The starting design is a 68-residue, three-helix minibinder set against FlaR, a DNA topology modulation protein from Eubacteriales. All structures and binding effects described here are model predictions, and none is an experimental finding.

Target sequence: MKITVLGYAGSGKTYLSDYISEKKNIPVLHLDEIKWDKEWNPIDDSLVLPQVSDFMAKDRWIIDGYYKYLFYDERLEKADMIVLLLLPRLTCFYRAVKRTKSRRQDGYKNDLNRWFVKFTLFGCRNKERRQSYAEIVEKYKDKTIVLKSQRQVSEFMKSI

Starting design: MTEKQKKRVEKQIEYAEKRFEKYKKEYGKNTSESKEIKEALKEARKLLKKESDAFNIRDLVREILEQM

Predicted complex (target, then binder):
């Protein structure tokens, strides 16, 4: 079983991917985790790309993250199931704010908070991003699950 | 922000800026996504100049890279 998980910023992709991994005993790769070393230095593409391709060679996998330069088209094609977390702006916004508050509450106070609000509500839903998700639904209709509400996410989690 | 954190964050922004140059060559510079990435990179630089929290800048750079 090969699963690709995508969705808007703040939609809970990581949480859902971890849930499926634990429930079904399927290895998960969070693309955010292999792009950075322990010191949060970026890792060169020449080192990251082989890690992603090696992971994709497994018989079972879950991969979460957009990162079009990390085998995006292959992740879609090779997946048995594509899960799109297309939750409403406000749901994603509240999650993003809660996550930010729980990790850092004093640092950037003014400007990053404004940018995060703008990005969560509008930026991550730009024309190209929305078109890419629409293309997935059209091209991979038979293997794509679209989750547009927390209720649908919860029902999906119960069904697996 | 410490001087060590400042240097680290600058390298993160530089990496994302280099990745964005490759992105523009592949997808064009005038798409709404390219304009969003450009604005986000400018914001990351602005926050660095203000010496905002290094973890907030790191998270912004992560989101920028994820979009590419």
């Amino acid at each position: 079983m090969k699963i690709t998980v995508l969705g808007y910023a703040g939609s809970g992709k990581t949480y859902l991917s971890d849930y499926i991994s634990e429930k079904k005993n399927i290895p998960v790769l969070h693309l955010d985790e292999i792009k950075w070393d322990k010191e949060w230095n970026p890792i060169d593409d020449s080192l990251v790309l082989p890690q992603v391709s090696d992971f994709m060679a497994k018989d079972r996998w879950i991969i979460d993250g957009y990162y079009k330069y990390l085998f995006y088209d292959e992740r879609l094609e090779k997946a048995d199931m594509i899960v799109l977390l297309l939750l409403p702006r406000l749901t994603c916004f509240y999650r993003a704010v809660k996550r930010t508050k729980s990790r850092r509450q004093d640092g950037y106070k003014n400007d990053l908070n404004r940018w995060f609000v703008k990005f969560t509500l509008f930026g991550c839903r730009n024309k190209e991003r929305r078109q890419s998700y629409a293309e997935i639904v059209e091209k991979y209709k038979d293997k794509t699950i679209v989750l547009k509400s927390q209720r649908q996410v919860s029902e999906f989690m119960k069904s697996i | 922000m410490t001087e060590k954190q400042k240097k680290r964050v600058e390298k993160q922004i530089e990496y994302a800026e280099k990745r964005f140059e490759k992105y523009k060559k592949e997808y064009g510079k005038n798409t709404s996504e390219s304009k969003e990435i450009k604005e986000a990179l400018k914001e990351a630089r602005k926050l660095l100049k203000k010496e905002s929290d290094a973890f907030n800048i790191r998270d912004l750079v992560r989101e920028i890279l994820e979009q590419m």

The binder's first helix lies along the target stretch from Lys35 to Asp45. Its second meets target Trp115, Lys118 and Glu128. Its third spans target Trp36, Trp40, Trp115 and Phe119, and the chain ends against target residues 66 to 69. Mutations are always in the binder, and each design is compared with the working design, the best so far.

## Design 1

With p.Arg58Phe + p.Asp59Gln, predicted affinity rises. Arg58 lay against target Trp40, uncomfortably near the positive target Arg103. Phe58 removes that charge and contacts both target Trp36 and Trp40. Gln59 gives up a salt bridge to target Arg103 and only grazes the surface. The aromatic packing is the likelier source of the gain, though neither mutation is tested alone. Both carry forward into the working design.

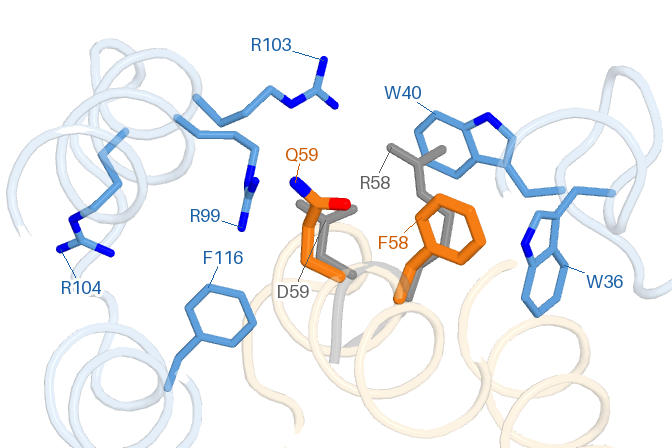
p.Arg58Phe + p.Asp59Gln near target Trp36, Trp40 and Arg103, with old side chains gray, new ones orange and target residues blue. The close-ups each come from a single predicted structure, whose polar contacts are dashed; the text goes by what most predictions agree on, which may be fewer bonds.

## Design 2

p.Phe58Trp + p.Leu60His comes out behind in the prediction. Trp58 reaches the same two target tryptophans as Phe58. Leu60 touched target Trp115, Phe116 and Phe119, whereas His60 keeps only Trp115. A polar ring may suit this hydrophobic patch poorly, but the bulkier residue at 58 could also contribute.

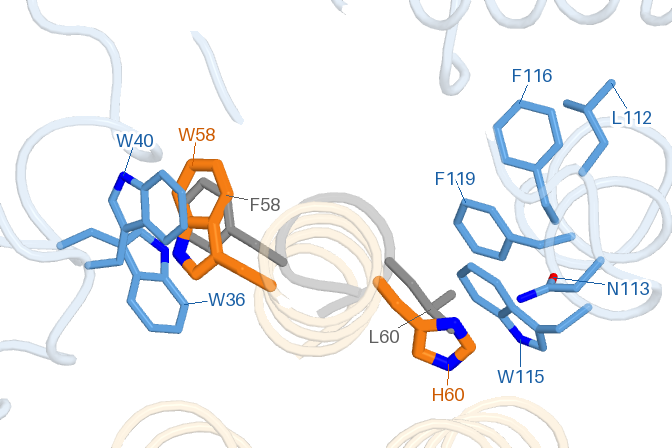
p.Leu60His + p.Phe58Trp with target Trp36, Trp40, Trp115, Phe116 and Phe119.

## Design 3

p.Lys11Arg + p.Ser32Asp is predicted to destabilize the complex severely. Arg11 gains a hydrogen bond to target Asn41, which lysine only brushed. Asp32, however, loses the backbone hydrogen bond that Ser32 made to target Glu128, plausibly because the two acids repel. Binder Glu66 also switches its salt bridge from target Arg129 to Lys13.

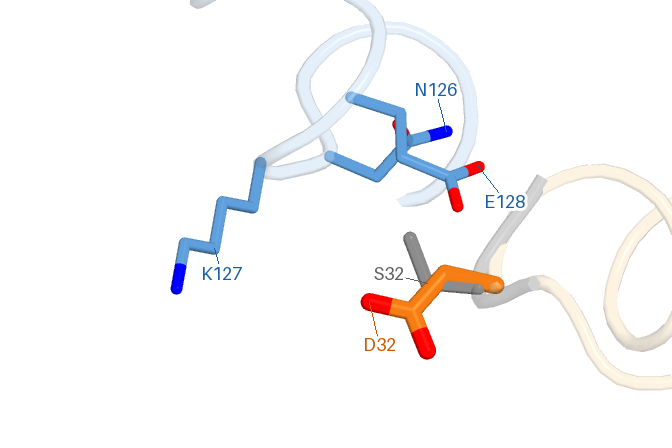
p.Ser32Asp beside target Asn126, Lys127 and Glu128.

## Design 4

Predicted affinity falls sharply with p.Tyr27Glu + p.Glu66Asp. Position 27 trades packing against target Lys68 for a salt bridge with it. Asp66 still hydrogen-bonds to the backbone of target Tyr66, but loses the salt bridge to target Arg129 and the backbone pairing with target Tyr67. Being one carbon shorter than glutamate, it probably cannot span these partners.

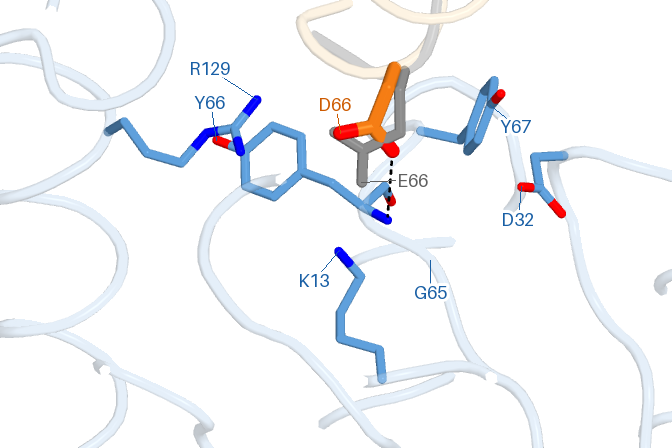
p.Glu66Asp among target Tyr66, Tyr67 and Arg129.

## Design 5

p.Arg19Phe + p.Met68Ile is a far poorer predicted binder. Arg19 formed a salt bridge with target Asp45 and lay against target Tyr69. Met68 also touched that tyrosine and paired its backbone with that of target Lys68. Phenylalanine cannot replace the charge pair, but the modelled placement is too uncertain to show what either new residue does.

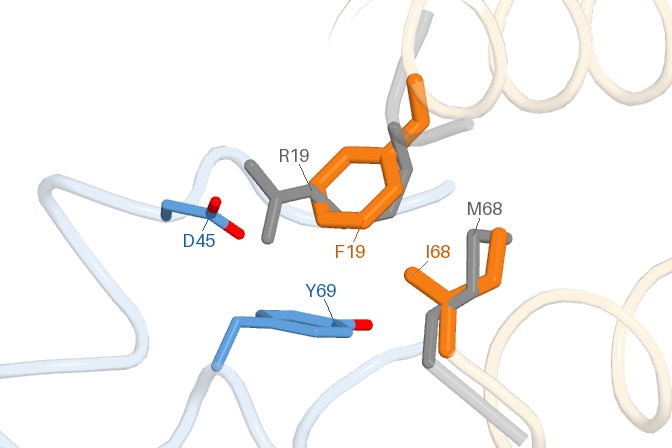
p.Met68Ile + p.Arg19Phe with target Asp45 and Tyr69.

## Design 6

p.Glu33Tyr + p.Gln59Asp underperforms in silico. Tyr33 loses the glutamate's hydrogen bond to target Asn126 and engages target Cys124 and Arg129, while binder Glu66 loses its salt bridge to that arginine. The tyrosine may be competing for it. Asp59 rests against target Phe116 without recovering its original bridge to target Arg103.

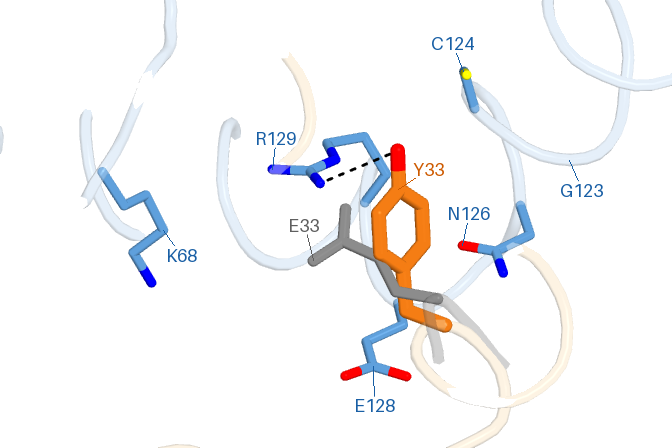
p.Glu33Tyr near target Cys124, Asn126, Glu128 and Arg129.

## Design 7

p.Tyr15Trp + p.Gln59Glu comes out far behind in the prediction. Trp15 still packs against target Lys35 and Pro42, but the tyrosine's hydrogen bonds to target Lys35 and Asp45 are gone. Glu59 gains a salt bridge to target Arg103. The missing hydroxyl, which can both donate and accept hydrogen bonds, seems the more likely cause.

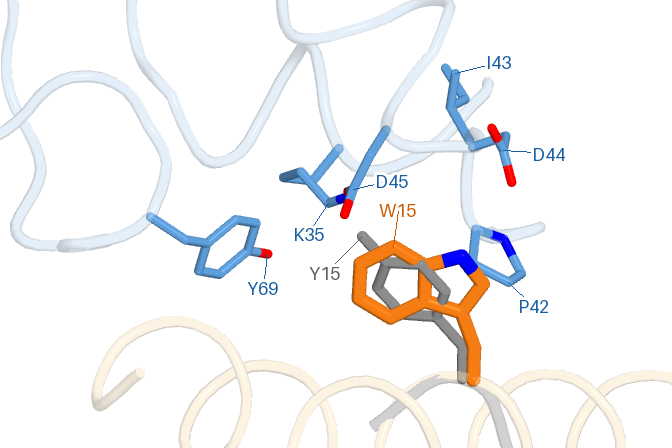
p.Tyr15Trp beside target Lys35, Pro42 and Asp45.

## Design 8

For p.Tyr23Glu + p.Leu65Lys, predicted affinity falls steeply. Tyr23 had only a glancing contact with target Lys68, while Leu65 sat against target Trp36. No reliable binding geometry emerges for the new design. Putting a charge into that hydrophobic contact could be costly, as could removing a tyrosine that may support the binder's fold.

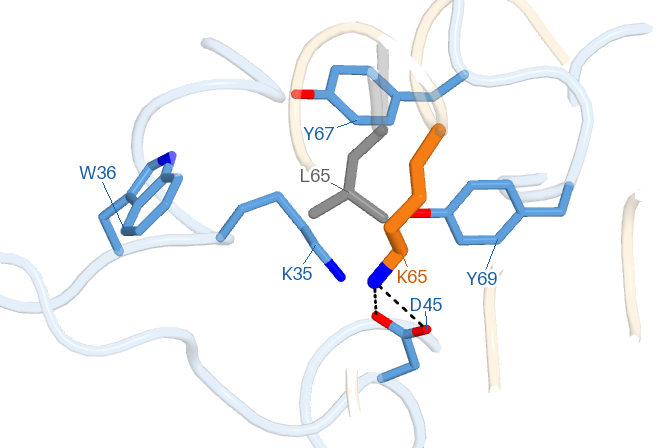
p.Leu65Lys near target Lys35, Trp36 and Tyr67.

## Design 9

p.Arg19Asp + p.Glu43Leu underperforms badly in silico. Asp19 finds a salt bridge with target Lys35, but sets a negative charge beside target Asp45, arginine's former partner, and leaves target Tyr69. Leu43 contacts target Trp115 as the glutamate did. The charge reversal is therefore the more evident liability.

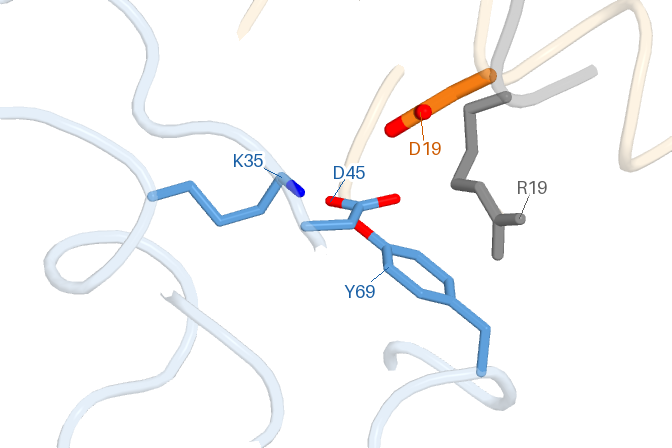
p.Arg19Asp with target Lys35, Asp45 and Tyr69.

## Design 10

p.Glu39Asp + p.Arg62Glu leaves predicted affinity essentially unchanged. Position 39 goes from brushing target Trp115 to having no lasting contact. Arg62 touched the target only lightly, and Glu62 gains a salt bridge to target Arg103 while approaching the acidic target Asp32. Attraction and repulsion may cancel. Neither mutation is kept.

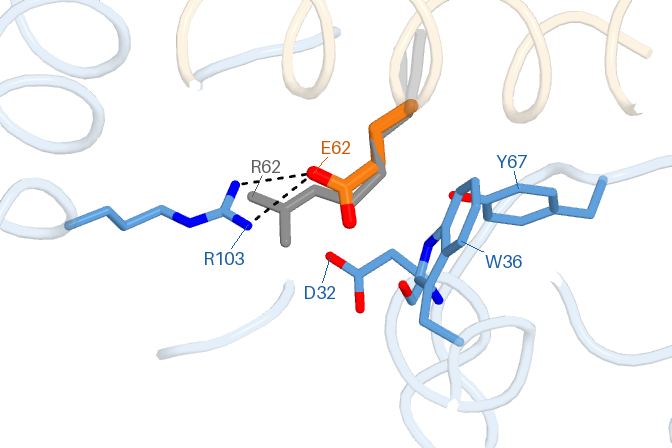
p.Arg62Glu with target Asp32, Trp36 and Arg103.

## Design 11

p.Arg19Val + p.Thr31His is predicted to destabilize the complex greatly. Val19 retains the contact with target Tyr69 but cannot pair with target Asp45. His31 loses the threonine's packing against target Glu128, and binder Ser32 and Glu33 lose their backbone hydrogen bonds to it. Two separate anchors are disturbed, so either could account for the result.

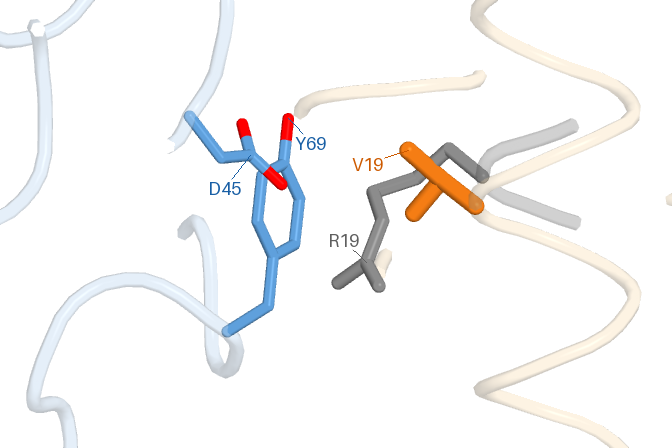
p.Arg19Val beside target Asp45 and Tyr69.

## Design 12

p.Asn56Leu + p.Glu66Tyr is a much poorer predicted binder. Asn56 scarcely reached target Arg104, whereas Glu66 tied together target Tyr66, Tyr67 and Arg129. The new complex cannot be modelled with confidence. As with Asp66, losing the glutamate's network is a reasonable explanation, here through added bulk and a missing charge.

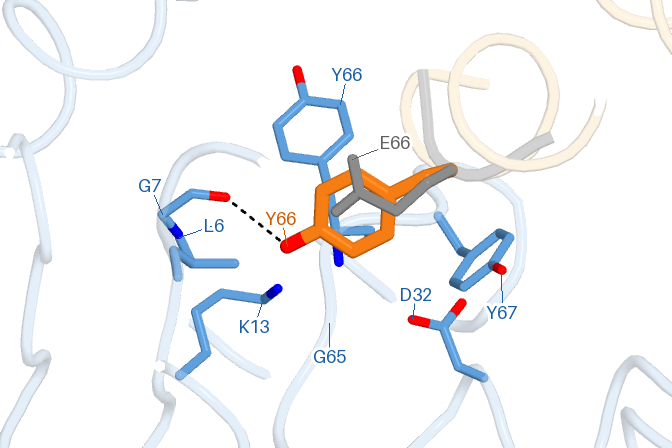
p.Glu66Tyr among target Lys13, Asp32, Tyr66 and Tyr67.

## Design 13

With p.Lys22Leu + p.Ser52His, the prediction is level with the working design. Lys22 only skimmed target Asp45, and Leu22 makes no persistent contact. Loop position 52 stays largely clear of the target with either side chain. Both sites appear peripheral, and the working design stands.

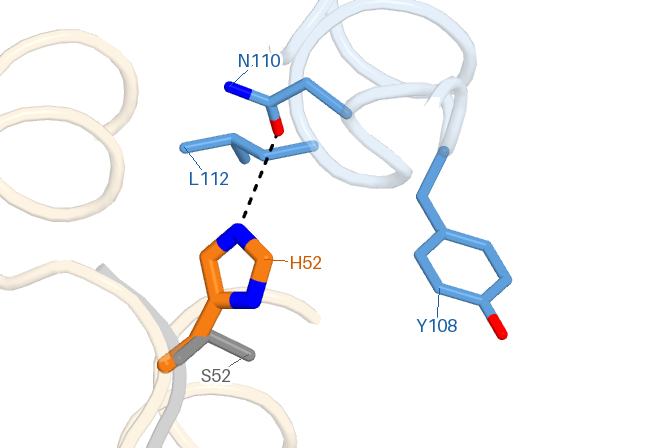
p.Ser52His with target Tyr108, Asn110 and Leu112.

## Design 14

p.Ala40Gly + p.Leu60Ile outperforms the working design in silico. Ala40 touched target Trp115 and Phe119, while Gly40 only grazes Trp115. Ile60 keeps target Trp115 but loses Phe116 and Phe119. Elsewhere, binder Glu43 gains a hydrogen bond to target Asn113, and binder Tyr15 gains one to target Tyr69.

The contacts at the mutated sites do not explain the gain, although the helices may settle differently around Trp115. His60 shed the same contacts in a design predicted to bind less well, so hydrophobic character may matter more here than reach. Both mutations carry forward.

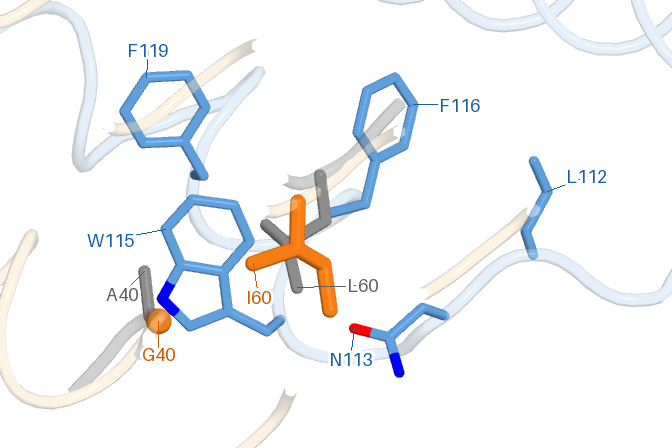
p.Leu60Ile + p.Ala40Gly near target Asn113, Trp115, Phe116 and Phe119.

## Design 15

Predicted affinity holds steady with p.Arg8Leu + p.Glu36Gln. Leu8 keeps the arginine's packing against target Trp40 and adds target Asn41. Gln36 stays against target Gly123 and adds target Phe119, while binder Glu43 loses its hold on target Asn113. Neither original charge seems essential, and the pair is not adopted.

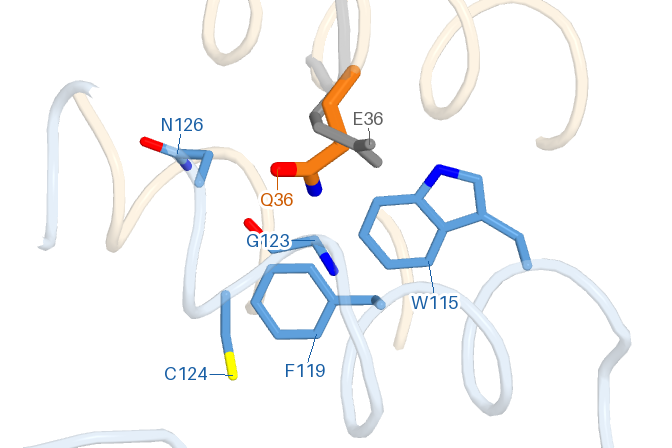
p.Glu36Gln near target Phe119, Gly123 and Asn126.

## Design 16

p.Gln59Glu + p.Glu63Phe comes out about even in the prediction. Position 59 exchanges a hydrogen bond to target Thr100 and packing against target Phe116 for a salt bridge with target Arg103. Phe63 gives up a salt bridge to target Arg99, keeps target Trp115, Phe116 and Phe119, and adds target Ala9. These trades may balance, and neither is kept. Glu59 is tolerated here, which further implicates Trp15 in design 7.

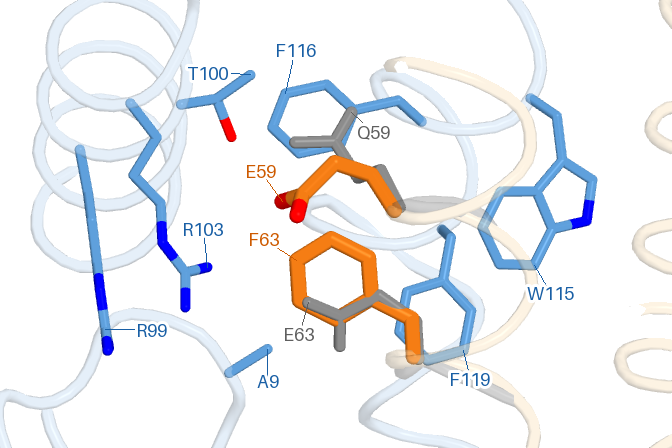
p.Glu63Phe + p.Gln59Glu with target Arg99, Thr100, Arg103, Trp115 and Phe119.

## The final design

The best overall is design 14, which differs from the start by p.Ala40Gly + p.Arg58Phe + p.Asp59Gln + p.Leu60Ile. It is a far better predicted binder than the starting design, and its interface is modelled with confidence.

Final sequence: MTEKQKKRVEKQIEYAEKRFEKYKKEYGKNTSESKEIKEGLKEARKLLKKESDAFNIFQIVREILEQM

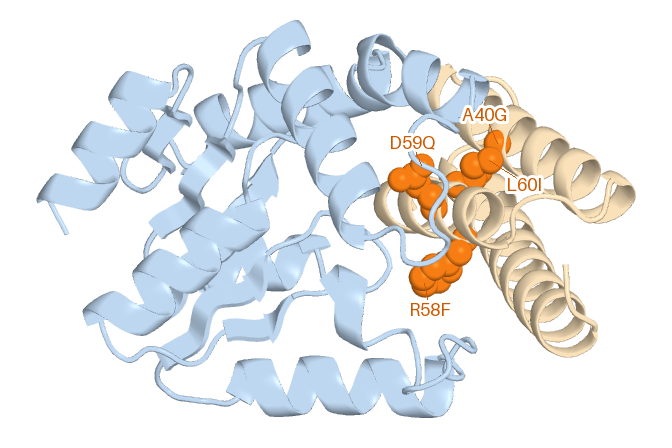
The whole final complex, with the target pale blue, the binder pale orange and the side chains that differ from the start as orange spheres.

## What the target wants

The predictions favor hydrophobic side chains against two aromatic patches. Binder Phe58, Val61 and Leu65 cover target Trp36, with Phe58 also reaching Trp40. Binder Ile60 and Ile64 meet target Trp115, with a very small residue alongside at binder position 40. Because mutations came in pairs, each individual preference remains an inference.

They also favor keeping three polar anchors. Binder Tyr15 and Arg19 supply a hydroxyl and a long positive side chain to the site around target Asp45. Binder residues 31 to 33 hold target Glu128, largely through their backbone. Binder Glu66 provides an acid long enough to reach target Arg129 while pairing with target Tyr67. Every design replacing Arg19 or Glu66 falls far behind in the prediction.

The modelled results argue against acids facing target Asp45 or Glu128, polar or charged residues at binder positions 60 and 65, and bulk at 33 that could draw target Arg129 away. Binder positions 8, 22, 36, 39, 52, 62 and 63 appear more forgiving. A new salt bridge is not enough by itself, since none of the designs that gains one at a mutated site improves predicted affinity.